# A nanobody at an acidic surface of peroxiredoxin sll1621

A loop proline, set beside a glutamate, offered a small nonpolar platform among the acidic side chains of this site. The target was peroxiredoxin sll1621 from Synechocystis sp., and the binder was a nanobody (VHH), varied in rounds that were each compared with the running best. The structures, and the effect of every substitution, were computed rather than measured.

Target sequence: MTPERVPSVVFKTRVRDESVPGPNPYRWEDKTTEQIFGGKKVVLFSLPGAFTPTCSSNHLPRYEQLFEEFQALGVDDIICLSVNDAFVMFQWGKQIGADKVKLLPDGNGEFTRKMGMLVEKSNLGFGMRSWRYSMFVNDGKIEKMFIEPEFGDNCPVDPFECSDADTMLAYLKGAEAPGVSEPVKAFVG

Starting nanobody: QVQLVESGGGLVQPGGSLRLSCAASGFTFSKYRMTWVRQAPGKGPEWIADIIFNLPIYRDDSTKGRFTISRDNAKNTLYLQMTSLKPEDTALYYCTARSVEIKPGEKALRYRGPGTQVTVSS

Predicted structure:
Amino acid sequence: MTPERVPSVVFKTRVRDESVPGPNPYRWEDKTTEQIFGGKKVVLFSLPGAFTPTCSSNHLPRYEQLFEEFQALGVDDIICLSVNDAFVMFQWGKQIGADKVKLLPDGNGEFTRKMGMLVEKSNLGFGMRSWRYSMFVNDGKIEKMFIEPEFGDNCPVDPFECSDADTMLAYLKGAEAPGVSEPVKAFVG
Amino acid sequence: QVQLVESGGGLVQPGGSLRLSCAASGFTFSKYRMTWVRQAPGKGPEWIADIIFNLPIYRDDSTKGRFTISRDNAKNTLYLQMTSLKPEDTALYYCTARSVEIKPGEKALRYRGPGTQVTVSS
Repeated sequence: MTPERVPSVVFKTRVRDESVPGPNPYRWEDKTTEQIFGGKKVVLFSLPGAFTPTCSSNHLPRYEQLFEEFQALGVDDIICLSVNDAFVMFQWGKQIGADKVKLLPDGNGEFTRKMGMLVEKSNLGFGMRSWRYSMFVNDGKIEKMFIEPEFGDNCPVDPFECSDADTMLAYLKGAEAPGVSEPVKAFVG
Repeated sequence: QVQLVESGGGLVQPGGSLRLSCAASGFTFSKYRMTWVRQAPGKGPEWIADIIFNLPIYRDDSTKGRFTISRDNAKNTLYLQMTSLKPEDTALYYCTARSVEIKPGEKALRYRGPGTQVTVSS
């Protein structure tokens, strides 16, 4: 069962703060669901883990590549969420070169659990992780989800059928804008 | 019963043009991601292009600009317009269909046609 709205949680994040001395000018900052999703059109995708093959070679890079296409359609933010701590997510973002997609650490798995997407991946030695999915969220309301098939604990495969950036982009280009009586023409990035 | 049936292949001289068709039945065509794939003997499959709803996505640099994917949802038909054909384009061309609206507990639904042969030879 998919929720109608994003769950209310607090994310433990790190933000750049030039007042912090030394080579790591970052501090902890709590960010709430309202701060992340409130008043915004957000594309969020979630995946089993930073640094893993499909996530690193396809899922995240393709959303990064298409960022301007999404922005032209009125998307304010693209968020990659994973059950990993903020340090892991930061280093992964640097390795991929992802500076347009925002990496959101769900290290305690609370958002993922409340979304109903938290699964056991002990068959891989990962512990509890996010199932692969994507969603379009408008001011906290979940308007569309693409959830990968075969949902379950310790799934022997890692499906990647519908949560990709191209599917989300195609969905948004086909969606009718409020107050438009004709199909909306695609934007060129 | 799902069916995908390709047609429009054949022998053509270099520089020529062909239009391939993929007739679909047994599913809600407009809601499926459609793909053209080609495979030459002794080689792996090459993904040419997808069309997701009404958005074409070109995946192969060697055919980009020469091949155009399109669909006619009223006729349940997928097309590949090929121009400036080269001997390297000789292959079996087939279409695939897969659902993008999948219930979480279900398997992905994927279908493939038998293909149509394209031979480019002087």

Numbering runs sequentially along each chain and follows no antibody scheme. In the starting model, the nanobody's CDR2 lay against the target's helical residues from D166 to K173, while CDR1 reached target D164. CDR3 covered the proline, P149, along with its neighbours E150 and F151 and the nearby E161.

## The proline loop and the helix

Round 1 made A108W in CDR3, where the small alanine had rested against target E161. Binding was predicted to be severely impaired. The variant could not be placed reliably on the target, so no new contacts could be read. An indole ring probably needed far more room than the methyl group it replaced.

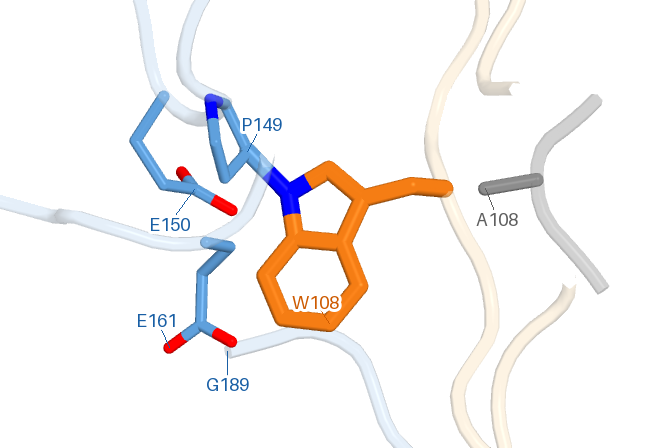
A108W near target P149, E150 and E161, with the old binder laid onto the new pose, the old side chain gray, the new one orange and target residues blue. The close-ups each come from a single predicted structure, whose polar contacts are dashed; the text counts only contacts that most of the models share.

Round 2 returned to the starting design for I57N, replacing a CDR2 isoleucine that lay against target D166. The predicted outcome was a large loss of affinity, and the model gave no dependable binding geometry. Although its partner was an acid, the isoleucine may have supplied a nonpolar fit against the helix that a polar amide could not reproduce.

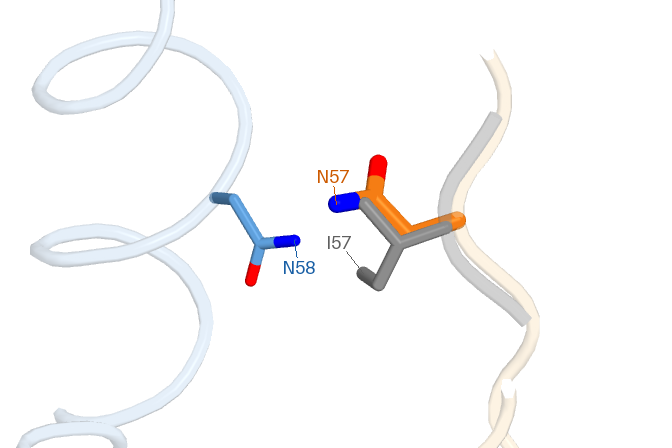
I57N with target N58, the old binder laid onto the new pose.

Round 3 made E106D in CDR3, where the glutamate had shared a backbone-to-backbone hydrogen bond with target E150. The substitution was computed to be favorable for binding, and the variant became the running best. Aspartate kept the same bond, so the contacts did not explain the gain. The shorter side chain may have suited the local turn in this version of the loop.

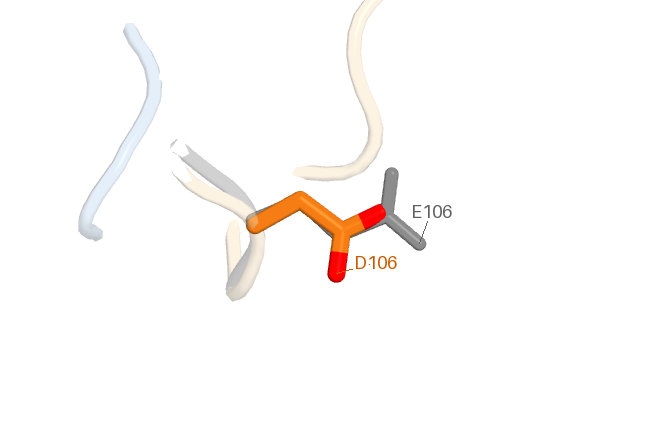
E106D, with no target residue close enough to be drawn.

Round 4 combined I52V/I102Y. Binder I52 had touched D166, T167 and A170 on the target helix, and binder I102 had rested on P149. Predicted binding was improved, and both substitutions were carried forward.

V52 kept T167 and A170 but no longer reached D166, while Y102 spanned target P149, E161 and C162. The nanobody also shifted: its A108 gained contact with P149 and a backbone hydrogen bond to E150, and its P104 lost backbone bonds to E150 and F151. An aromatic ring is a good partner for proline and plausibly filled this space better, although this round alone could not apportion the credit.

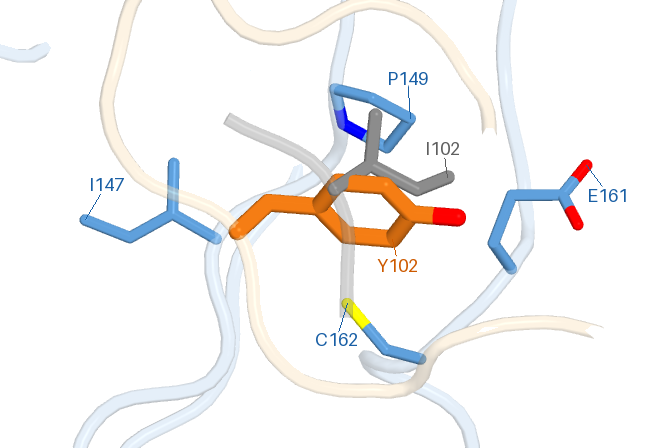
I102Y among target I147, P149, E161 and C162.

## The acidic patch at E161 and D164

Round 5 paired R33Y/D106F. R33 in CDR1 had formed a salt bridge with target D164, and binder D106 had held the backbone bond to E150. A large loss of affinity was predicted, with no trustworthy pose for the complex. Removing the salt bridge or putting a hydrophobic ring into the CDR3 turn could each have been responsible.

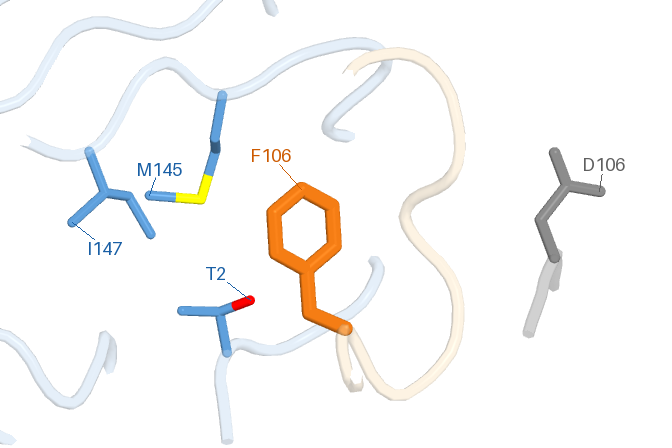
D106F with target T2, M145 and I147, the old binder laid onto the new pose.

Round 6 made R110Y, replacing a CDR3 arginine that was salt-bridged to target E161. The substitution had essentially no effect on modelled binding and was not kept. Y110 made no consistent target contact, and in the shifted pose binder R33 gained a hydrogen bond to T167 and binder N54 a backbone bond to S181. The bridge may have been dispensable because binder R98 also paired with E161, or because the new bonds compensated.

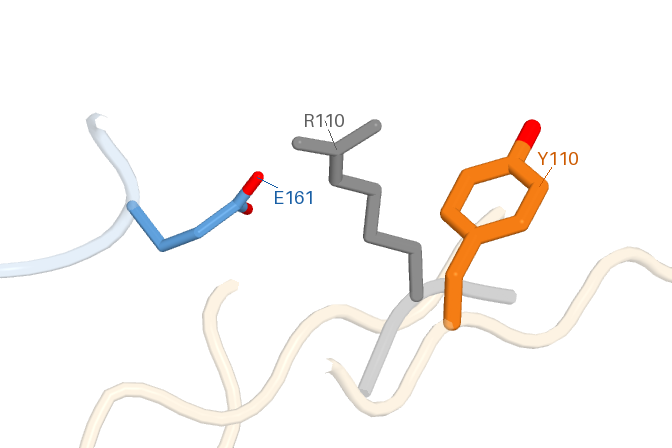
R110Y beside target E161.

Round 7 made V100R in CDR3, where the valine had sat against target C162 and T167. In binding terms, the variant was predicted to be badly impaired. The model found no convincing placement for it. A long, charged side chain was probably hard to accommodate where a compact nonpolar one had been, even with acidic residues nearby.

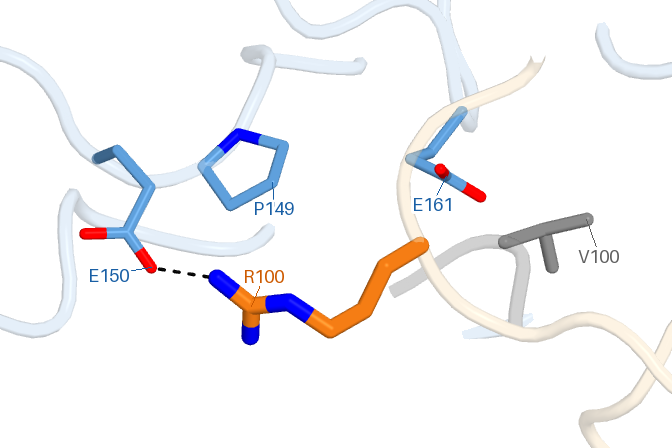
V100R with target P149, E150 and E161, the old binder laid onto the new pose.

## CDR3 over P149 and E150

Round 8 joined Y102F/D106E. The binder's tyrosine had covered target P149, E161 and C162, and its aspartate had bonded to the E150 backbone. The prediction was for no appreciable change in affinity, and the running best stood. Both new residues preserved those contacts. The pose moved, however, costing binder K107 a salt bridge with E150 while bringing binder L55 against K173, so gains and losses may have roughly cancelled.

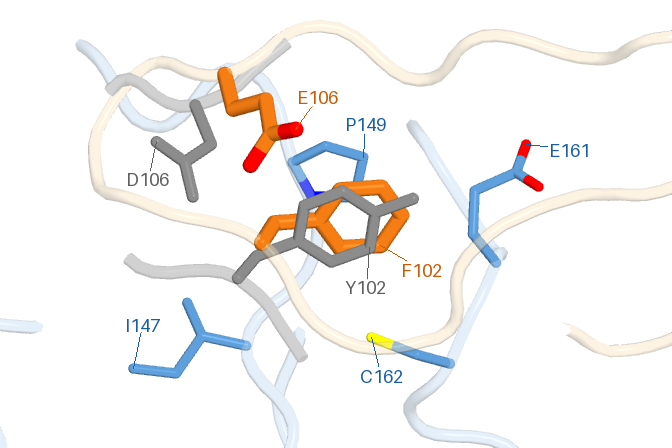
Y102F/D106E with target I147, P149, E161 and C162.

Round 9 made G105L at a CDR3 glycine that had only grazed target F151. The substitution was computed to be strongly unfavorable, and the nanobody's position became uncertain. Glycine permits backbone angles that other residues resist, so leucine may have distorted the turn, or simply crowded F151.

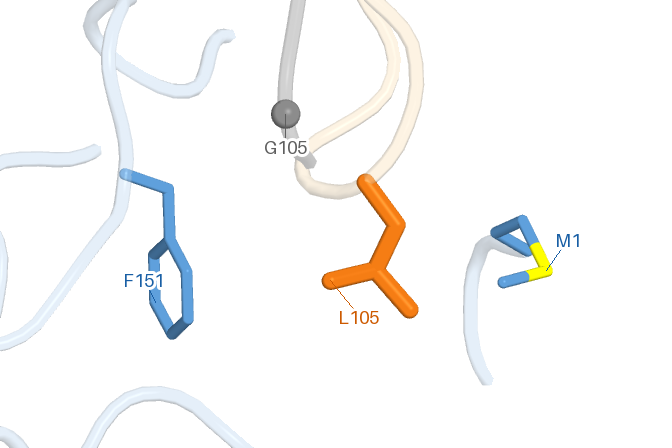
G105L with target M1 and F151, the old binder laid onto the new pose.

Round 10 made Y102M/D106K, again replacing the binder's ring over P149, E161 and C162 and its backbone partner for E150. Modelled binding was greatly impaired, and no reliable contacts could be assigned. Methionine lacked the flat face of a ring, and lysine reversed a charge next to binder K107. Either change might have unsettled the loop.

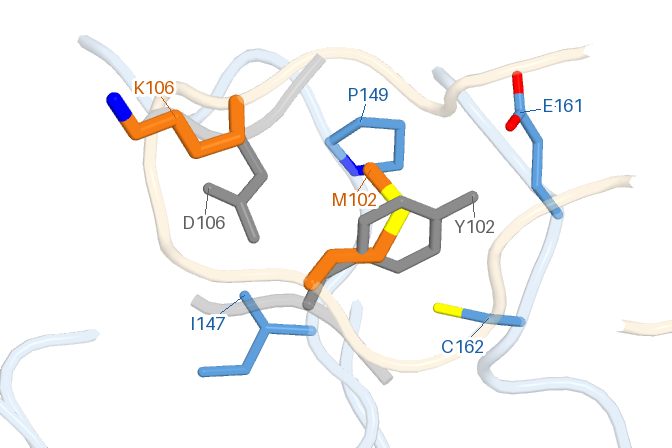
Y102M/D106K with target I147, P149, E161 and C162.

Round 11 tested Y102F alone, removing only the hydroxyl from the ring that lay on target P149, E161 and C162. The predicted outcome was a loss of affinity, so tyrosine stayed. F102 touched the same residues, but the pose shifted and binder V52 lost T167, among other changes. No hydrogen bond from the hydroxyl was evident to explain the difference. Since phenylalanine had been tolerated alongside E106 in round 8, the preferences at positions 102 and 106 appeared to depend on each other.

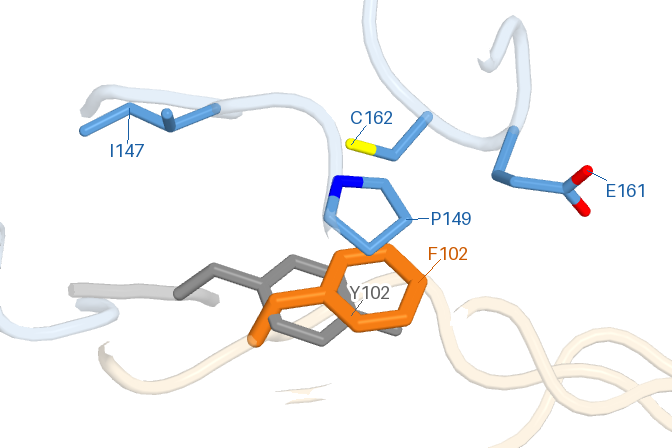
Y102F among target I147, P149, E161 and C162.

Round 12 made K107L, replacing a CDR3 lysine that both lay along target E150 and formed a salt bridge with it. The change was predicted to be highly unfavorable for binding. Leucine still touched E150 but could not pair with its charge, and in the altered pose binder V100 lost C162. The lysine's positive charge therefore seemed to contribute something that hydrocarbon contact could not.

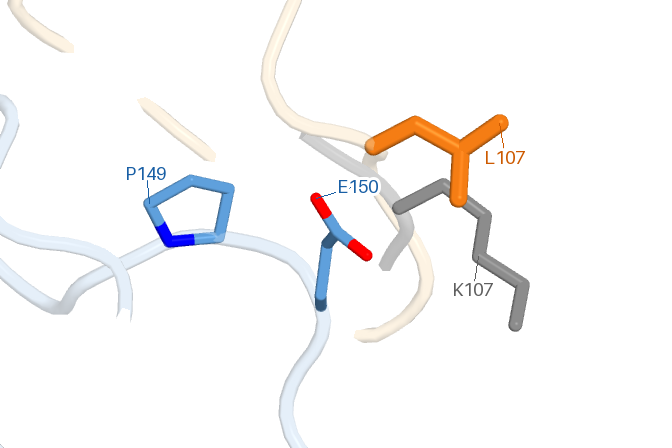
K107L beside target P149 and E150.

Round 13 made S99G in CDR3, where the serine had only marginal contact with target E161. The variant's computed binding was improved, and it became the running best. Glycine was just as peripheral, while binder Y102 lost contact with E161 and framework residue S70 with target P183. The contacts did not account for the gain, though a freer backbone may have eased strain in the loop.

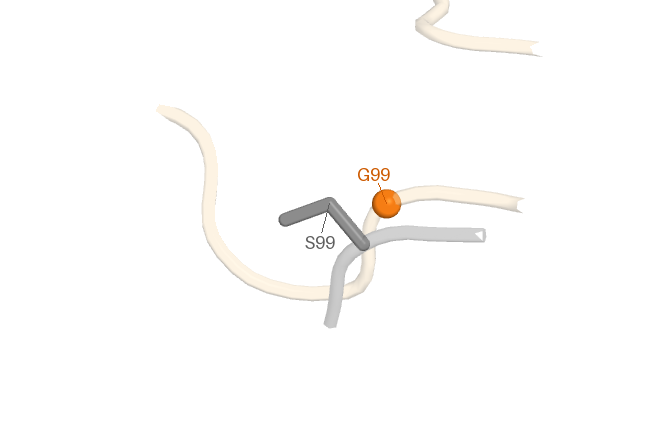
S99G, with no target residue close enough to be drawn.

## The helix and its flanking loops

Round 14 made R33N in CDR1. The arginine had been forming both the salt bridge with target D164 and a hydrogen bond to T167. A steep loss of affinity was predicted. N33 had no stable partner on the target, and as the pose moved, binder F53 lost A170, I57 lost D166 and R98 lost its salt bridge with E161. The reach and charge of arginine apparently helped to hold the wider interface in register, a reading also consistent with round 5.

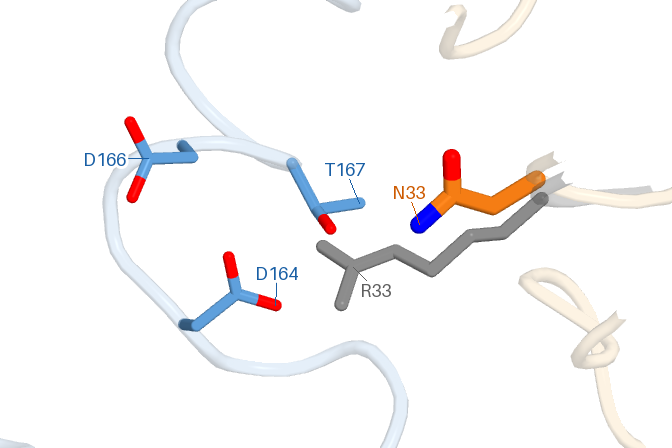
R33N with target D164, D166 and T167.

Round 15 combined N54K/V100L. In the running best, binder N54 touched target E182 and binder V100 touched C162. The pair was about neutral for predicted binding and was not adopted. K54 lay against target A175 and A177 instead of pairing with E182, while L100 retained C162. Position 100 thus seemed able to accept a slightly larger nonpolar residue, although opposing effects of the two substitutions could not be excluded.

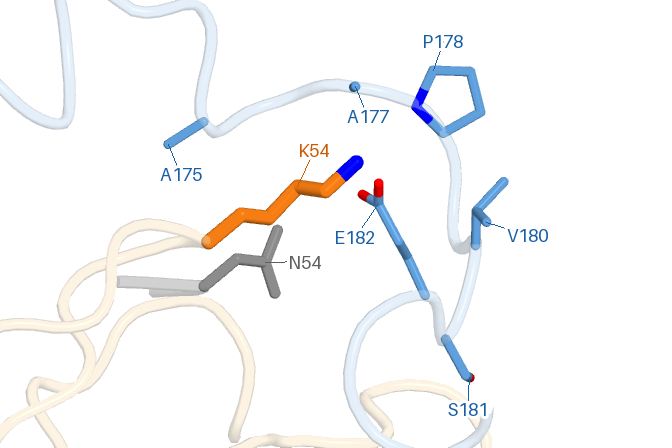
N54K near target A175, A177, P178, V180, S181 and E182.

Round 16 made V52I, restoring the starting CDR2 residue where valine had contacted target T167 and A170. Binding was predicted to be virtually unchanged, and valine was retained. Isoleucine regained D166, while binder F53 lost target F146 as the pose adjusted. Either branched side chain appeared to suit the helix, which pointed to I102Y as the likelier source of the gain in round 4.

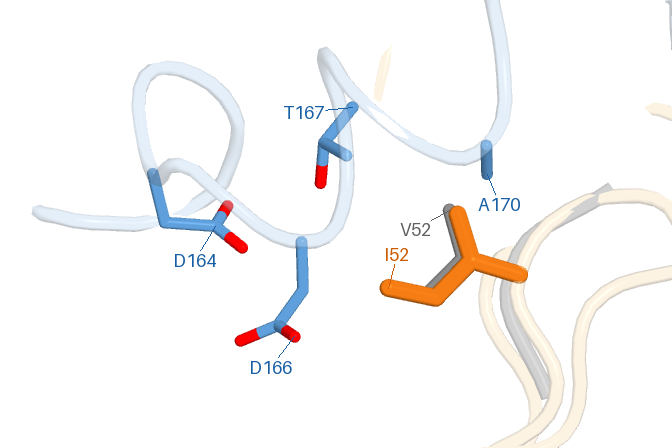
V52I with target D164, D166, T167 and A170.

Round 17 made G99N at the CDR3 glycine that lightly brushed target E161. No real change in affinity was predicted, and the running best stood. N99 remained at the margin, while a shift in pose returned binder Y102 to E161 and restored the backbone bond between binder P104 and F151. Asparagine, like glycine, tolerates unusual backbone angles, so loop shape may have mattered more here than direct contact.

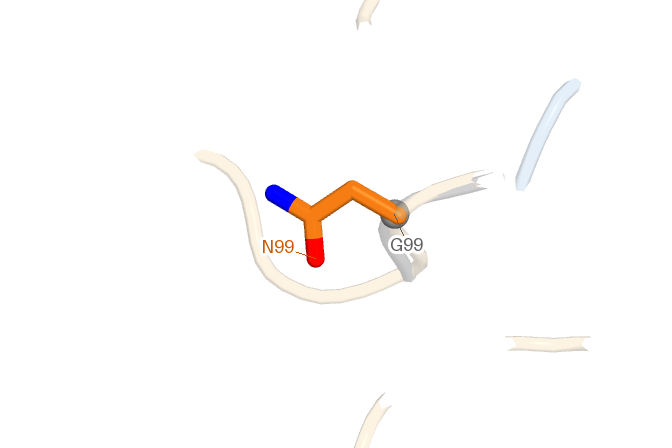
G99N, with no target residue close enough to be drawn.

## The interface as a whole

The best design overall was the variant from round 13, which carried I52V/S99G/I102Y/E106D. Its predicted binding ranked far above that of the starting nanobody, and its interface was modelled with confidence.

Final nanobody: QVQLVESGGGLVQPGGSLRLSCAASGFTFSKYRMTWVRQAPGKGPEWIADIVFNLPIYRDDSTKGRFTISRDNAKNTLYLQMTSLKPEDTALYYCTARGVEYKPGDKALRYRGPGTQVTVSS

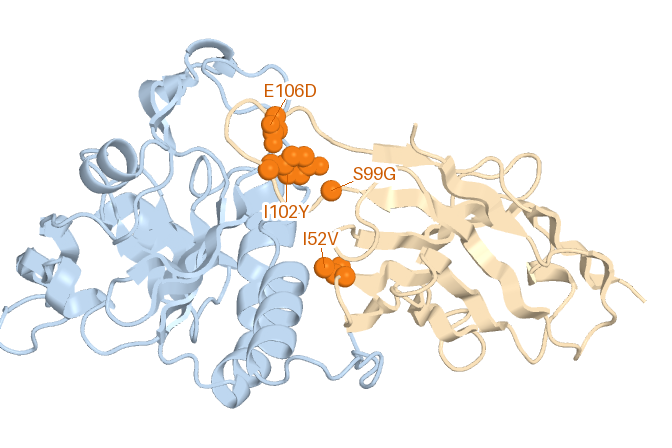
The whole final complex, with the target pale blue, the binder pale orange and the side chains that differ from the start as orange spheres.

The predictions favored long, positively charged side chains at particular acids: binder R33 at target D164, and K107 at E150. Binder R98 and R110 both paired with E161, though R110 could give way to tyrosine. R98 was never varied, nor was binder E101, which paired with target K144.

Among these charges, the models favored closely fitted packing. The target's P149 and C162 were best served by an aromatic residue at binder position 102, preferably tyrosine alongside D106, and a modest aliphatic one at 100. The helix suited valine or isoleucine at 52 and isoleucine at 57, with the untested F53 and L55 extending the nonpolar cover. CDR3 fared best with glycine or asparagine at 99, glycine at 105, an acidic residue at 106 and alanine at 108.

The predictions argued against bulk at binder positions 105 and 108, arginine at 100, a polar amide at 57, and removal of the positive charge at 33 or 107.